Client: What chemical problem does this site pose?

Consultant: The target, a PucR family transcriptional regulator from Streptomyces, presents a mostly helical surface where small hydrophobic patches lie among polar and charged groups. An antibody Fv must cover the former while finding partners for the latter. Every effect on binding discussed here comes from calculation on modelled structures, not from experiment.

Client: Here is the target: MTDASTDPRVGALLELTQGLLTRYTELASSVAGQLPGPVRAELVDHVQTVAQEARDRYAEIAAMPYQSAADRIEDYARQPGIDDAQRRILRGAVRVARGEQL

And the starting Fv: VH: QVQLVQSGAEVRKPGASVTVSCKTSGYTFTKFQIVWVRQAPGQGLEWMGVINPYFDLTYFAQKFKGRVTLTRDTSTSTVFMELSSLRSDDTAIYYCARWDIDLASSDITLAFDFWGQGTLVTVSS VL: DIVMTQSPLSLPVTPGEAASISCRSSQSVVTKKGNNFLDWYLQKPGQSPQLLIYLASNRFTGVPHRFSGSGSGTEFTLKISRVEAEDVGVYYCMQLYGEPTFGQGTKVEIK

Predicted complex (target, then binder):
Amino acid sequence: MTDASTDPRVGALLELTQGLLTRYTELASSVAGQLPGPVRAELVDHVQTVAQEARDRYAEIAAMPYQSAADRIEDYARQPGIDDAQRRILRGAVRVARGEQL
Amino acid sequence: QVQLVQSGAEVRKPGASVTVSCKTSGYTFTKFQIVWVRQAPGQGLEWMGVINPYFDLTYFAQKFKGRVTLTRDTSTSTVFMELSSLRSDDTAIYYCARWDIDLASSDITLAFDFWGQGTLVTVSS
Amino acid sequence: DIVMTQSPLSLPVTPGEAASISCRSSQSVVTKKGNNFLDWYLQKPGQSPQLLIYLASNRFTGVPHRFSGSGSGTEFTLKISRVEAEDVGVYYCMQLYGEPTFGQGTKVEIK
Repeated sequence: MTDASTDPRVGALLELTQGLLTRYTELASSVAGQLPGPVRAELVDHVQTVAQEARDRYAEIAAMPYQSAADRIEDYARQPGIDDAQRRILRGAVRVARGEQL
Repeated sequence: QVQLVQSGAEVRKPGASVTVSCKTSGYTFTKFQIVWVRQAPGQGLEWMGVINPYFDLTYFAQKFKGRVTLTRDTSTSTVFMELSSLRSDDTAIYYCARWDIDLASSDITLAFDFWGQGTLVTVSS
Repeated sequence: DIVMTQSPLSLPVTPGEAASISCRSSQSVVTKKGNNFLDWYLQKPGQSPQLLIYLASNRFTGVPHRFSGSGSGTEFTLKISRVEAEDVGVYYCMQLYGEPTFGQGTKVEIK
């Protein structure tokens, strides 16, 4: 089993999300000094909360189990009641799903 | 390495104006704010205001509103503090300092992390 | 304005002795999320101030571990576990919760 971060599309979205979070927190950092103190204090707390939530979601998504179509077919092929001829066909399907040349 | 280098000592008469420069190096000028803090002889520290060099925005201590102006020149990475209508009790060492505000890290920062060497301004009749 | 009150104002110490400096604010300087907007600075004789501690308890890069900050809300303490000759100077607390204001300073000297 691989995790979600190994999927190229999920990996790209995670990188984009991290980039947006960085830009958001940098903008907040760049404006905080011009705010009245109590407003700055609320901004700091708000940014810290949002950034922590985003980092937590990032970690959850990155660690999610990912099961490809090939992996699901392999798991099915291991079930009781699948005979050797069926298993051979299913293993061929796994190779195609993984982009292997037969 | 971060450095803030200030202009030299100044002498003025009451009612005049003075400008102190603060030239920065060793970091990206527009990413950090610059504060000004003064210290009268034998006294403590007094915050005067802040400039955001990216947006050219300022915020001043109430005590100094109307007398202090902060400007910057991004091409030379320099901030300028002008204090007008000088009085004898404006005699002080004037410091610039970098305000490090970093909310992007999980360990946030909010501090005046690097200071200039100070500029003595003497106001005497 | 938030008034910062330091004690003691003068602190003579013997080298190797511990030192403790108190800072009280006229209003709370802690946010709802628990951020204490309180810094400590040292001004050595003839020098500019230098940052020691930010957000009440974080040592700035290069600051010796003998310096530690603690406290929350309205009461804060800077401790120097073993004072060295290079630690002489005036210590200031400063709050950033409102318009920045400094304490009056605590002069630490070798007796």

Consultant: HC and LC mark the antibody's heavy and light chains, each numbered sequentially; residues without a prefix are the target's. Each variant is built on, and compared with, the best design so far, the incumbent.

Client: What happens with HC Leu103Lys and LC Tyr97Arg?

Consultant: The pair is predicted to be severely damaging. HC Leu103, in CDR-H3, lies against Ala28, Ser29, Val44 and Val47, while LC Tyr97, in CDR-L3, touches Ala41. The variant yields no reliable binding geometry. Placing lysine's charge in a hydrophobic patch is a plausible cause, though the mutations are not separated.

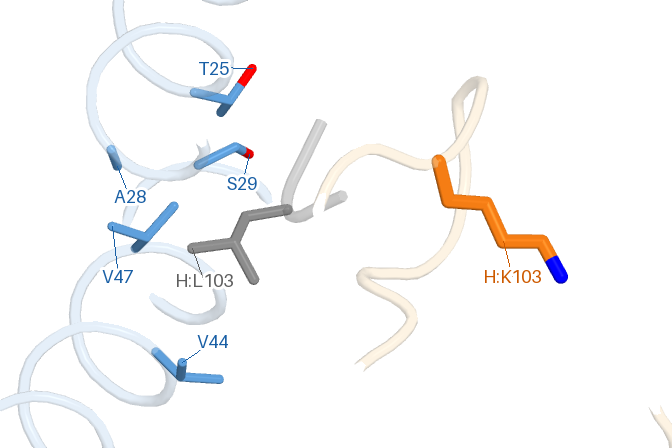
HC Leu103Lys laid onto the incumbent's pose near Ala28, Val44 and Val47, with the old side chain gray, the new one orange and target residues blue. These views use one predicted model apiece and draw its polar contacts as dashes; only those that persist from model to model count as bonds in the text.

Client: And HC Ile101Phe with HC Ser106Glu?

Consultant: This is computed to be unfavorable. In CDR-H3, the new ring keeps isoleucine's contact with Ala32 but exchanges Ser29 for Arg40 and Val44. HC Ser106 grazes Gln48 and Arg55, whereas glutamate finds no lasting partner. Either mutation could be responsible.

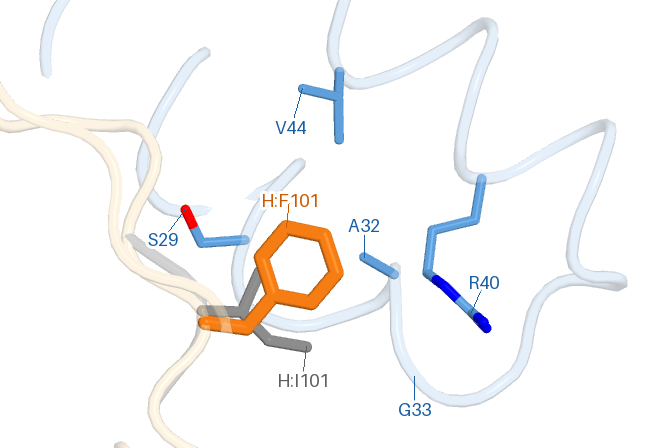
HC Ile101Phe with Ser29, Ala32, Arg40 and Val44.

Client: What about HC Gln33Asn?

Consultant: It is predicted to improve binding and joins the incumbent. This CDR-H1 residue keeps its hydrogen bond to the Ser30 backbone and gives up the one to Gln34. Meanwhile, HC Asn52 gains a bond to Ser30 and HC Phe55 reaches Leu27. The shorter amide may let neighboring CDR-H2 settle closer.

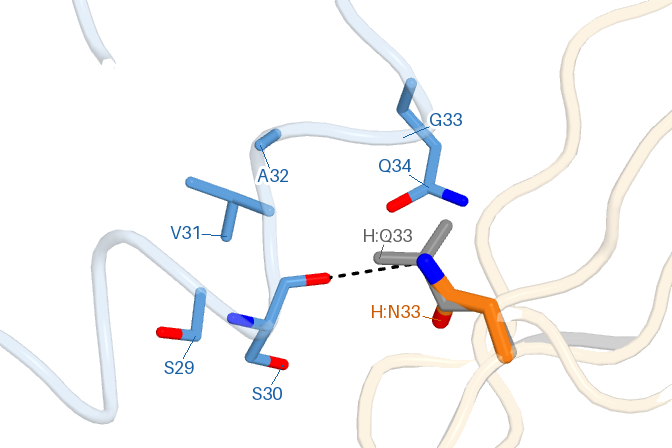
HC Gln33Asn beside Ser30, Gly33 and Gln34.

Client: How does HC Leu103Phe fare?

Consultant: The prediction is that it impairs binding. Phenylalanine retains leucine's contacts and adds Ala32, and HC Ile108 meets Gln48, but HC Asn33 loses its bond to the Ser30 backbone. The extra bulk may shift the heavy chain at the expense of that polar contact.

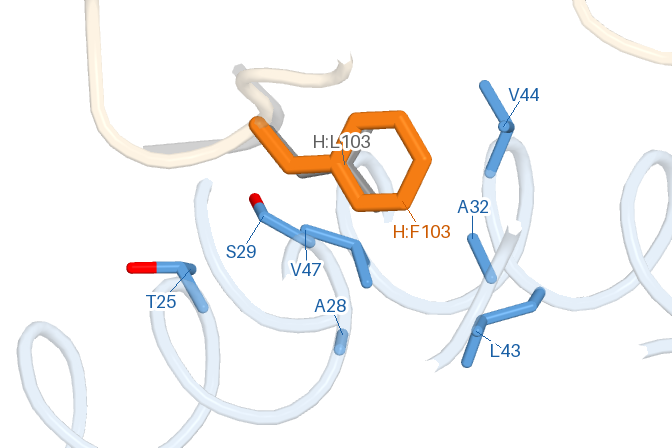
HC Leu103Phe among Ala28, Ser29, Ala32, Val44 and Val47.

Client: And LC Phe37Leu?

Consultant: It is predicted to be tolerated, with no gain, so the incumbent stays. The CDR-L1 ring covers Ala41 and Val44; leucine reaches only Ala41. The Val44 contact from this position appears dispensable.

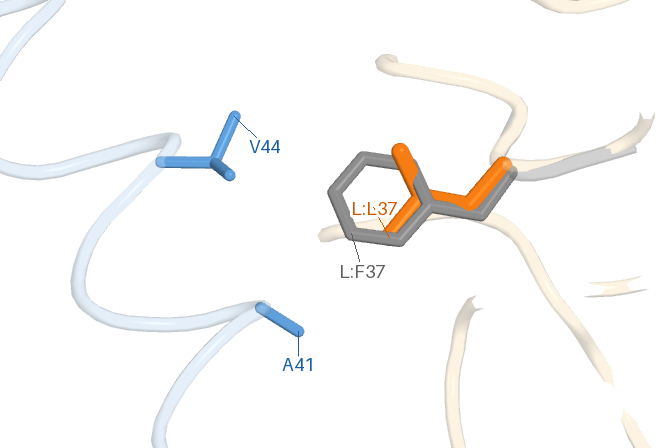
LC Phe37Leu facing Ala41 and Val44.

Client: What of HC Ile51Lys with HC Ser106Asp?

Consultant: Together they are computed to be about neutral and are not retained. In CDR-H2, HC position 51 only brushes Gln34 with either side chain. The aspartate turns a faint contact with Arg55 into a salt bridge. Gln34 gains a hydrogen bond from the HC Thr58 backbone but loses that from HC Asn52. An exposed salt bridge may barely repay the cost of displacing water.

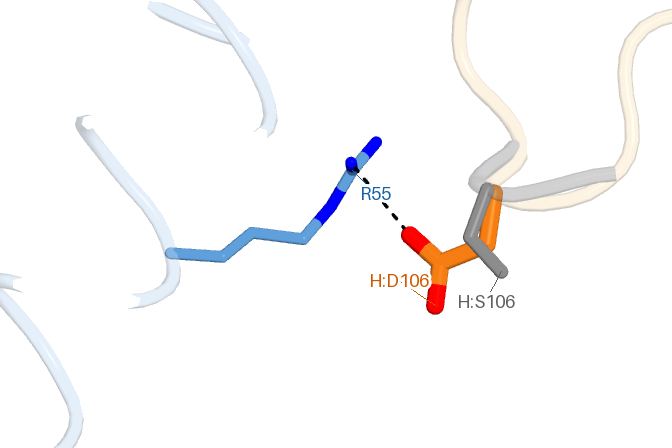
HC Ser106Asp and Arg55.

Client: Suppose we combine HC Ala104Met and LC Thr31Pro?

Consultant: Predicted binding is impaired. Methionine extends from a marginal CDR-H3 position onto Thr25 and Glu26. In CDR-L1, proline keeps Ala41 but lacks threonine's hydroxyl, which bonds to Asp45; LC Asn35 also releases Asp45. Disturbing the donors around that carboxylate is a likely cost, although neither mutation is isolated.

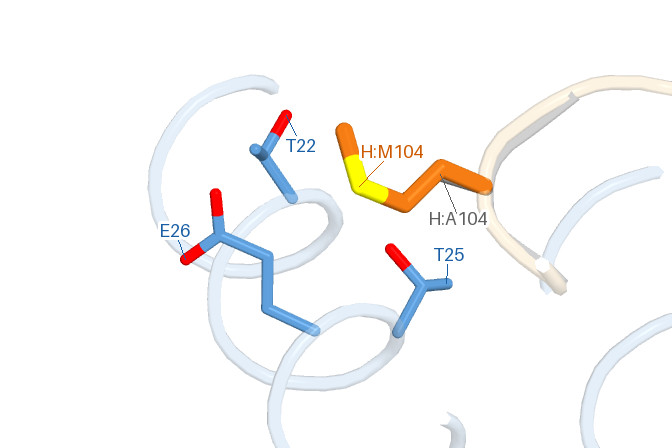
HC Ala104Met near Thr25 and Glu26.

Client: And LC Asn35Arg with LC Tyr97Phe?

Consultant: That combination is computed to be strongly unfavorable. LC Asn35 hydrogen-bonds to Asp45 and Gln48; arginine instead forms a salt bridge with Asp45 and leans on Val44. Phenylalanine still touches Ala41. Despite new CDR-H3 backbone bonds, HC Asn33 and HC Asn52 lose bonds to Ser30, and the latter also to Gln34. The long arginine may displace the Fv, but that is an inference from a double mutation.

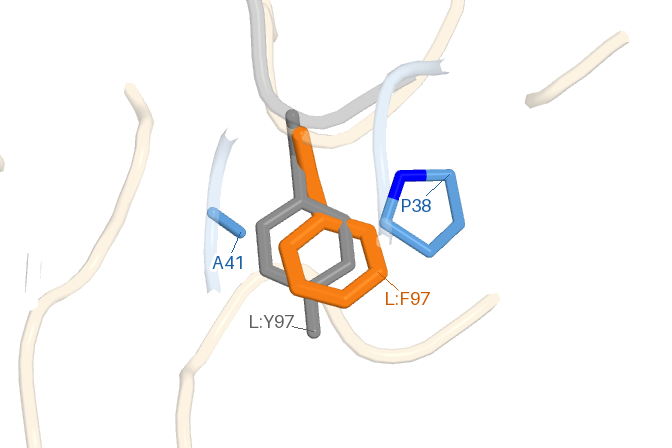
LC Tyr97Phe beside Pro38 and Ala41.

Client: What do HC Leu57Lys and HC Ala104Ser do?

Consultant: They are predicted to be advantageous, and both enter the incumbent. Lysine rests against Gln34 from CDR-H2, as leucine does, and serine, like alanine, only skims Thr25, Ser29 and Arg55. HC Asn33 gains a hydrogen bond to Gln34. Polar side chains may suit these polar surroundings, but the contacts do not show which mutation matters.

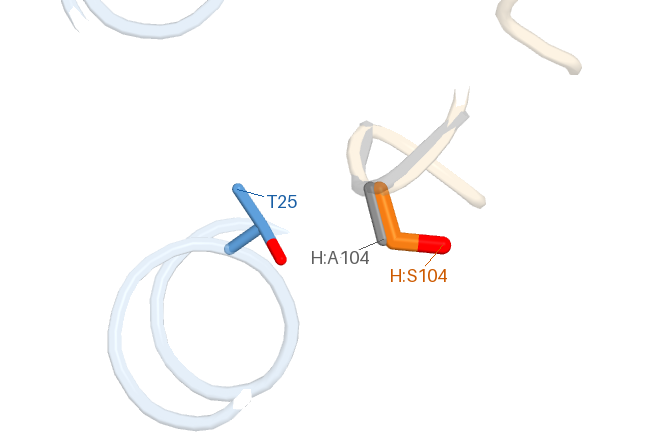
HC Ala104Ser near Thr25.

Client: How about HC Asp102Asn with LC Tyr97Arg?

Consultant: Little change is predicted, so the incumbent stands. HC position 102 stays at the fringe of Ser29, arginine takes over tyrosine's contact with Ala41, and HC Ser104 gains a bond to Thr25. Since arginine is accommodated here, the earlier loss more likely arises from HC Leu103Lys.

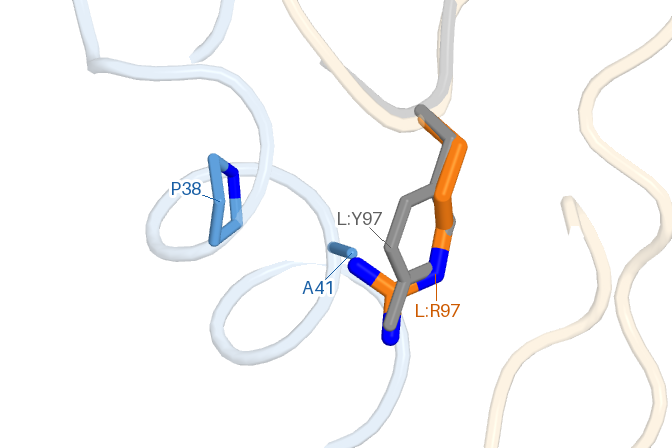
LC Tyr97Arg with Pro38 and Ala41.

Client: And HC Asn33Lys with HC Asn52Tyr?

Consultant: These are predicted to impair binding severely. Both asparagines hydrogen-bond to the Ser30 backbone and Gln34; with their replacements, no dependable complex emerges. Larger side chains probably cannot reproduce that close polar fit.

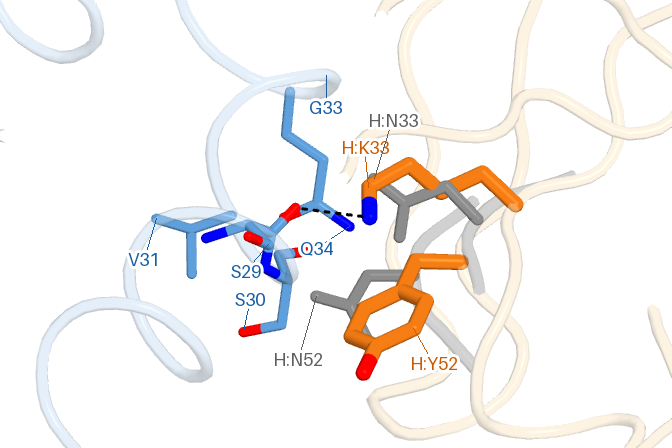
HC Asn33Lys and HC Asn52Tyr near Ser30, Gly33 and Gln34.

Client: What about HC Asn52Arg with LC Gly98Ser?

Consultant: The computed effect is highly unfavorable. Arginine keeps asparagine's bonds to Ser30 but not to Gln34. HC Asn33 loses its bonds to both, and HC Phe55 leaves Leu27. In CDR-L3, serine preserves glycine's backbone bond to Arg40. The losses cluster near the arginine, suggesting crowding without clearing the serine.

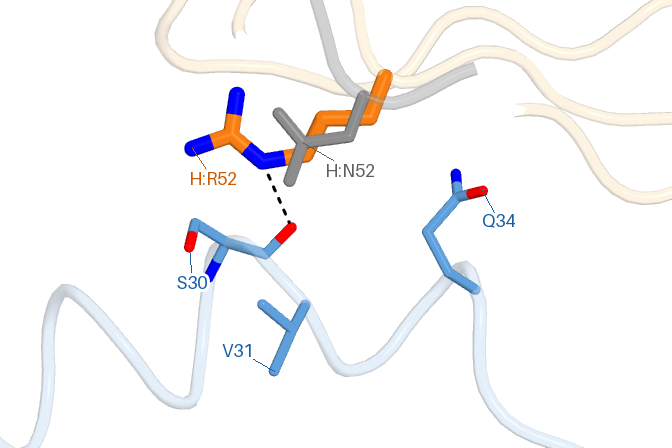
HC Asn52Arg beside Ser30, Val31 and Gln34.

Client: What happens with HC Trp99Phe and LC Tyr97Arg?

Consultant: This variant is computed to be favorable and becomes the incumbent. The smaller CDR-H3 ring still covers Gly33 and Arg40, and arginine still touches Ala41. HC Asn33 and HC Val50 close onto Gly33, while Gln34 loses its bonds to both heavy-chain asparagines and its contact with HC Tyr59. Glycine has no side chain, so a smaller ring may allow a closer approach, though LC Arg97 could also contribute.

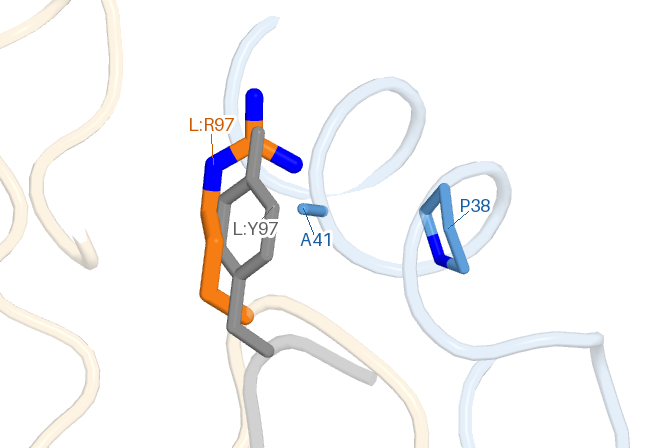
LC Tyr97Arg next to Pro38 and Ala41.

Client: And HC Phe99Leu with LC Asn35Asp?

Consultant: Heavy damage to binding is predicted. Leucine keeps Gly33 but loses Arg40. Aspartate bonds to Gln48 but no longer to Asp45, which it probably repels. HC Asn33 and HC Asn52 also lose bonds to Ser30. Both mutations offer plausible explanations.

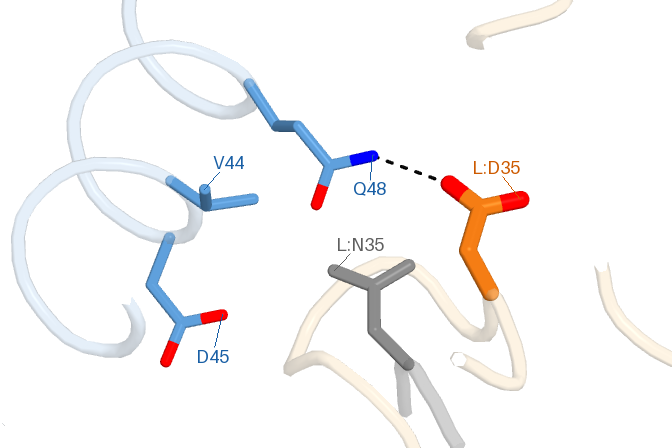
LC Asn35Asp facing Val44, Asp45 and Gln48.

Client: How do HC Asn52Ala and HC Tyr59Trp fare?

Consultant: They are computed to be unfavorable. Alanine still touches Gln34 but cannot supply asparagine's hydrogen bonds to Ser30. Tryptophan, also in CDR-H2, keeps tyrosine's Pro36 contact and adds Gln34. The added surface apparently does not offset the missing bonds.

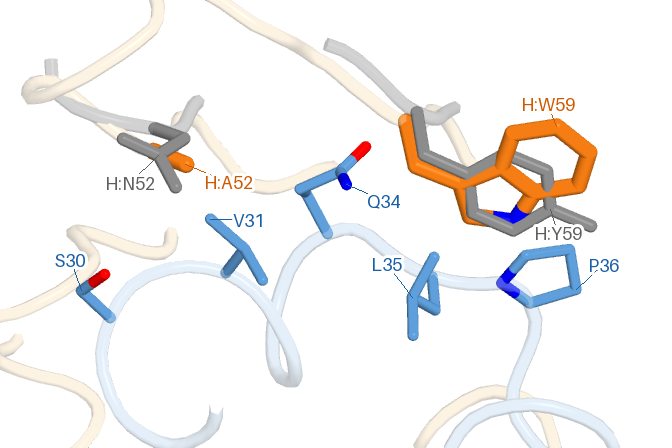
HC Tyr59Trp and HC Asn52Ala with Ser30, Gln34 and Pro36.

Client: And LC Phe37Met?

Consultant: Methionine is predicted to be tolerated, leaving the incumbent unchanged. Like leucine, it keeps Ala41 and drops Val44, so this position seems to accept several hydrophobic shapes.

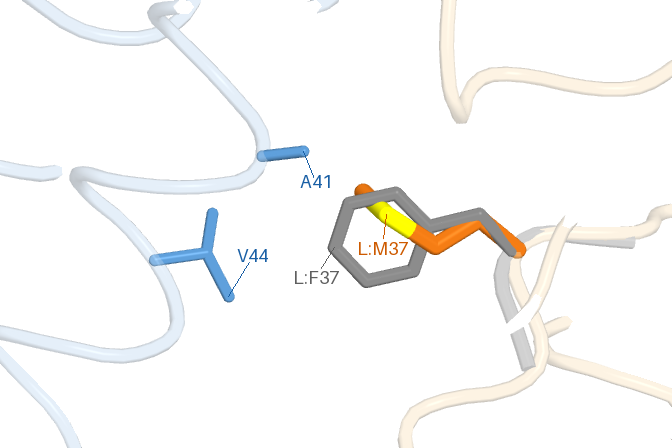
LC Phe37Met near Ala41 and Val44.

Client: What about HC Val50His?

Consultant: It is predicted to impair binding. This CDR-H2 valine sits against Gly33 and Gln34; histidine trades that for a hydrogen bond to the Gly33 backbone. HC Asn33 and HC Asn52 lose bonds to Ser30, and HC Phe55 loses Leu27. The larger ring probably pushes its neighbors away.

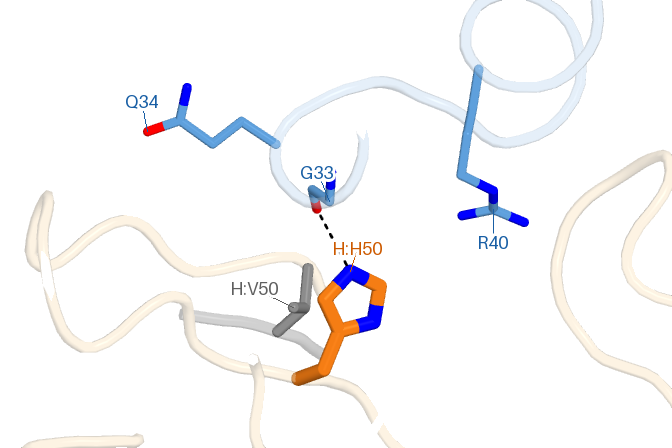
HC Val50His with Gly33, Gln34 and Arg40.

Client: Which design comes out best?

Consultant: The one carrying HC Gln33Asn, HC Leu57Lys, HC Trp99Phe, HC Ala104Ser and LC Tyr97Arg. Its modelled interface is confident, and its predicted binding is far better than at the start.

Its sequence is: VH: QVQLVQSGAEVRKPGASVTVSCKTSGYTFTKFNIVWVRQAPGQGLEWMGVINPYFDKTYFAQKFKGRVTLTRDTSTSTVFMELSSLRSDDTAIYYCARFDIDLSSSDITLAFDFWGQGTLVTVSS VL: DIVMTQSPLSLPVTPGEAASISCRSSQSVVTKKGNNFLDWYLQKPGQSPQLLIYLASNRFTGVPHRFSGSGSGTEFTLKISRVEAEDVGVYYCMQLRGEPTFGQGTKVEIK

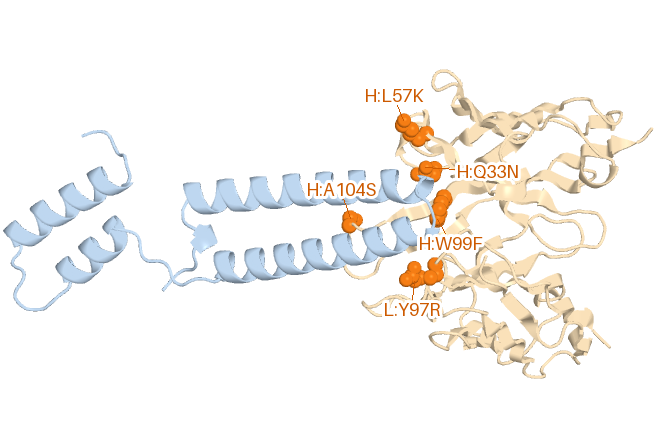
The whole final complex, with the target pale blue, the binder pale orange and side chains that differ from the start as orange spheres.

Client: So what does this target want from a binder?

Consultant: The predictions favor compact amides at HC 33 and HC 52 for hydrogen bonding to Ser30, with a small hydrophobic residue at HC 50 against Gly33. They favor phenylalanine at HC 99 over Gly33 and Arg40, and aliphatic side chains at HC 101 and HC 103, the latter on the patch formed by Ala28, Val44 and Val47. Asp45 is best served by neutral donors, LC Thr31 and LC Asn35, alongside the CDR-L1 backbone, while the CDR-L3 backbone holds Arg40. Several of these preferences rest on paired mutations.

LC 37 and LC 97 appear more permissive, and polar residues suit HC 57 and HC 104. The predictions argue against charge at HC 103, arginine or an acid at LC 35, and added bulk near Ser30 and Gly33. A new contact or salt bridge is a poor trade when it costs the hydrogen bonds to Ser30.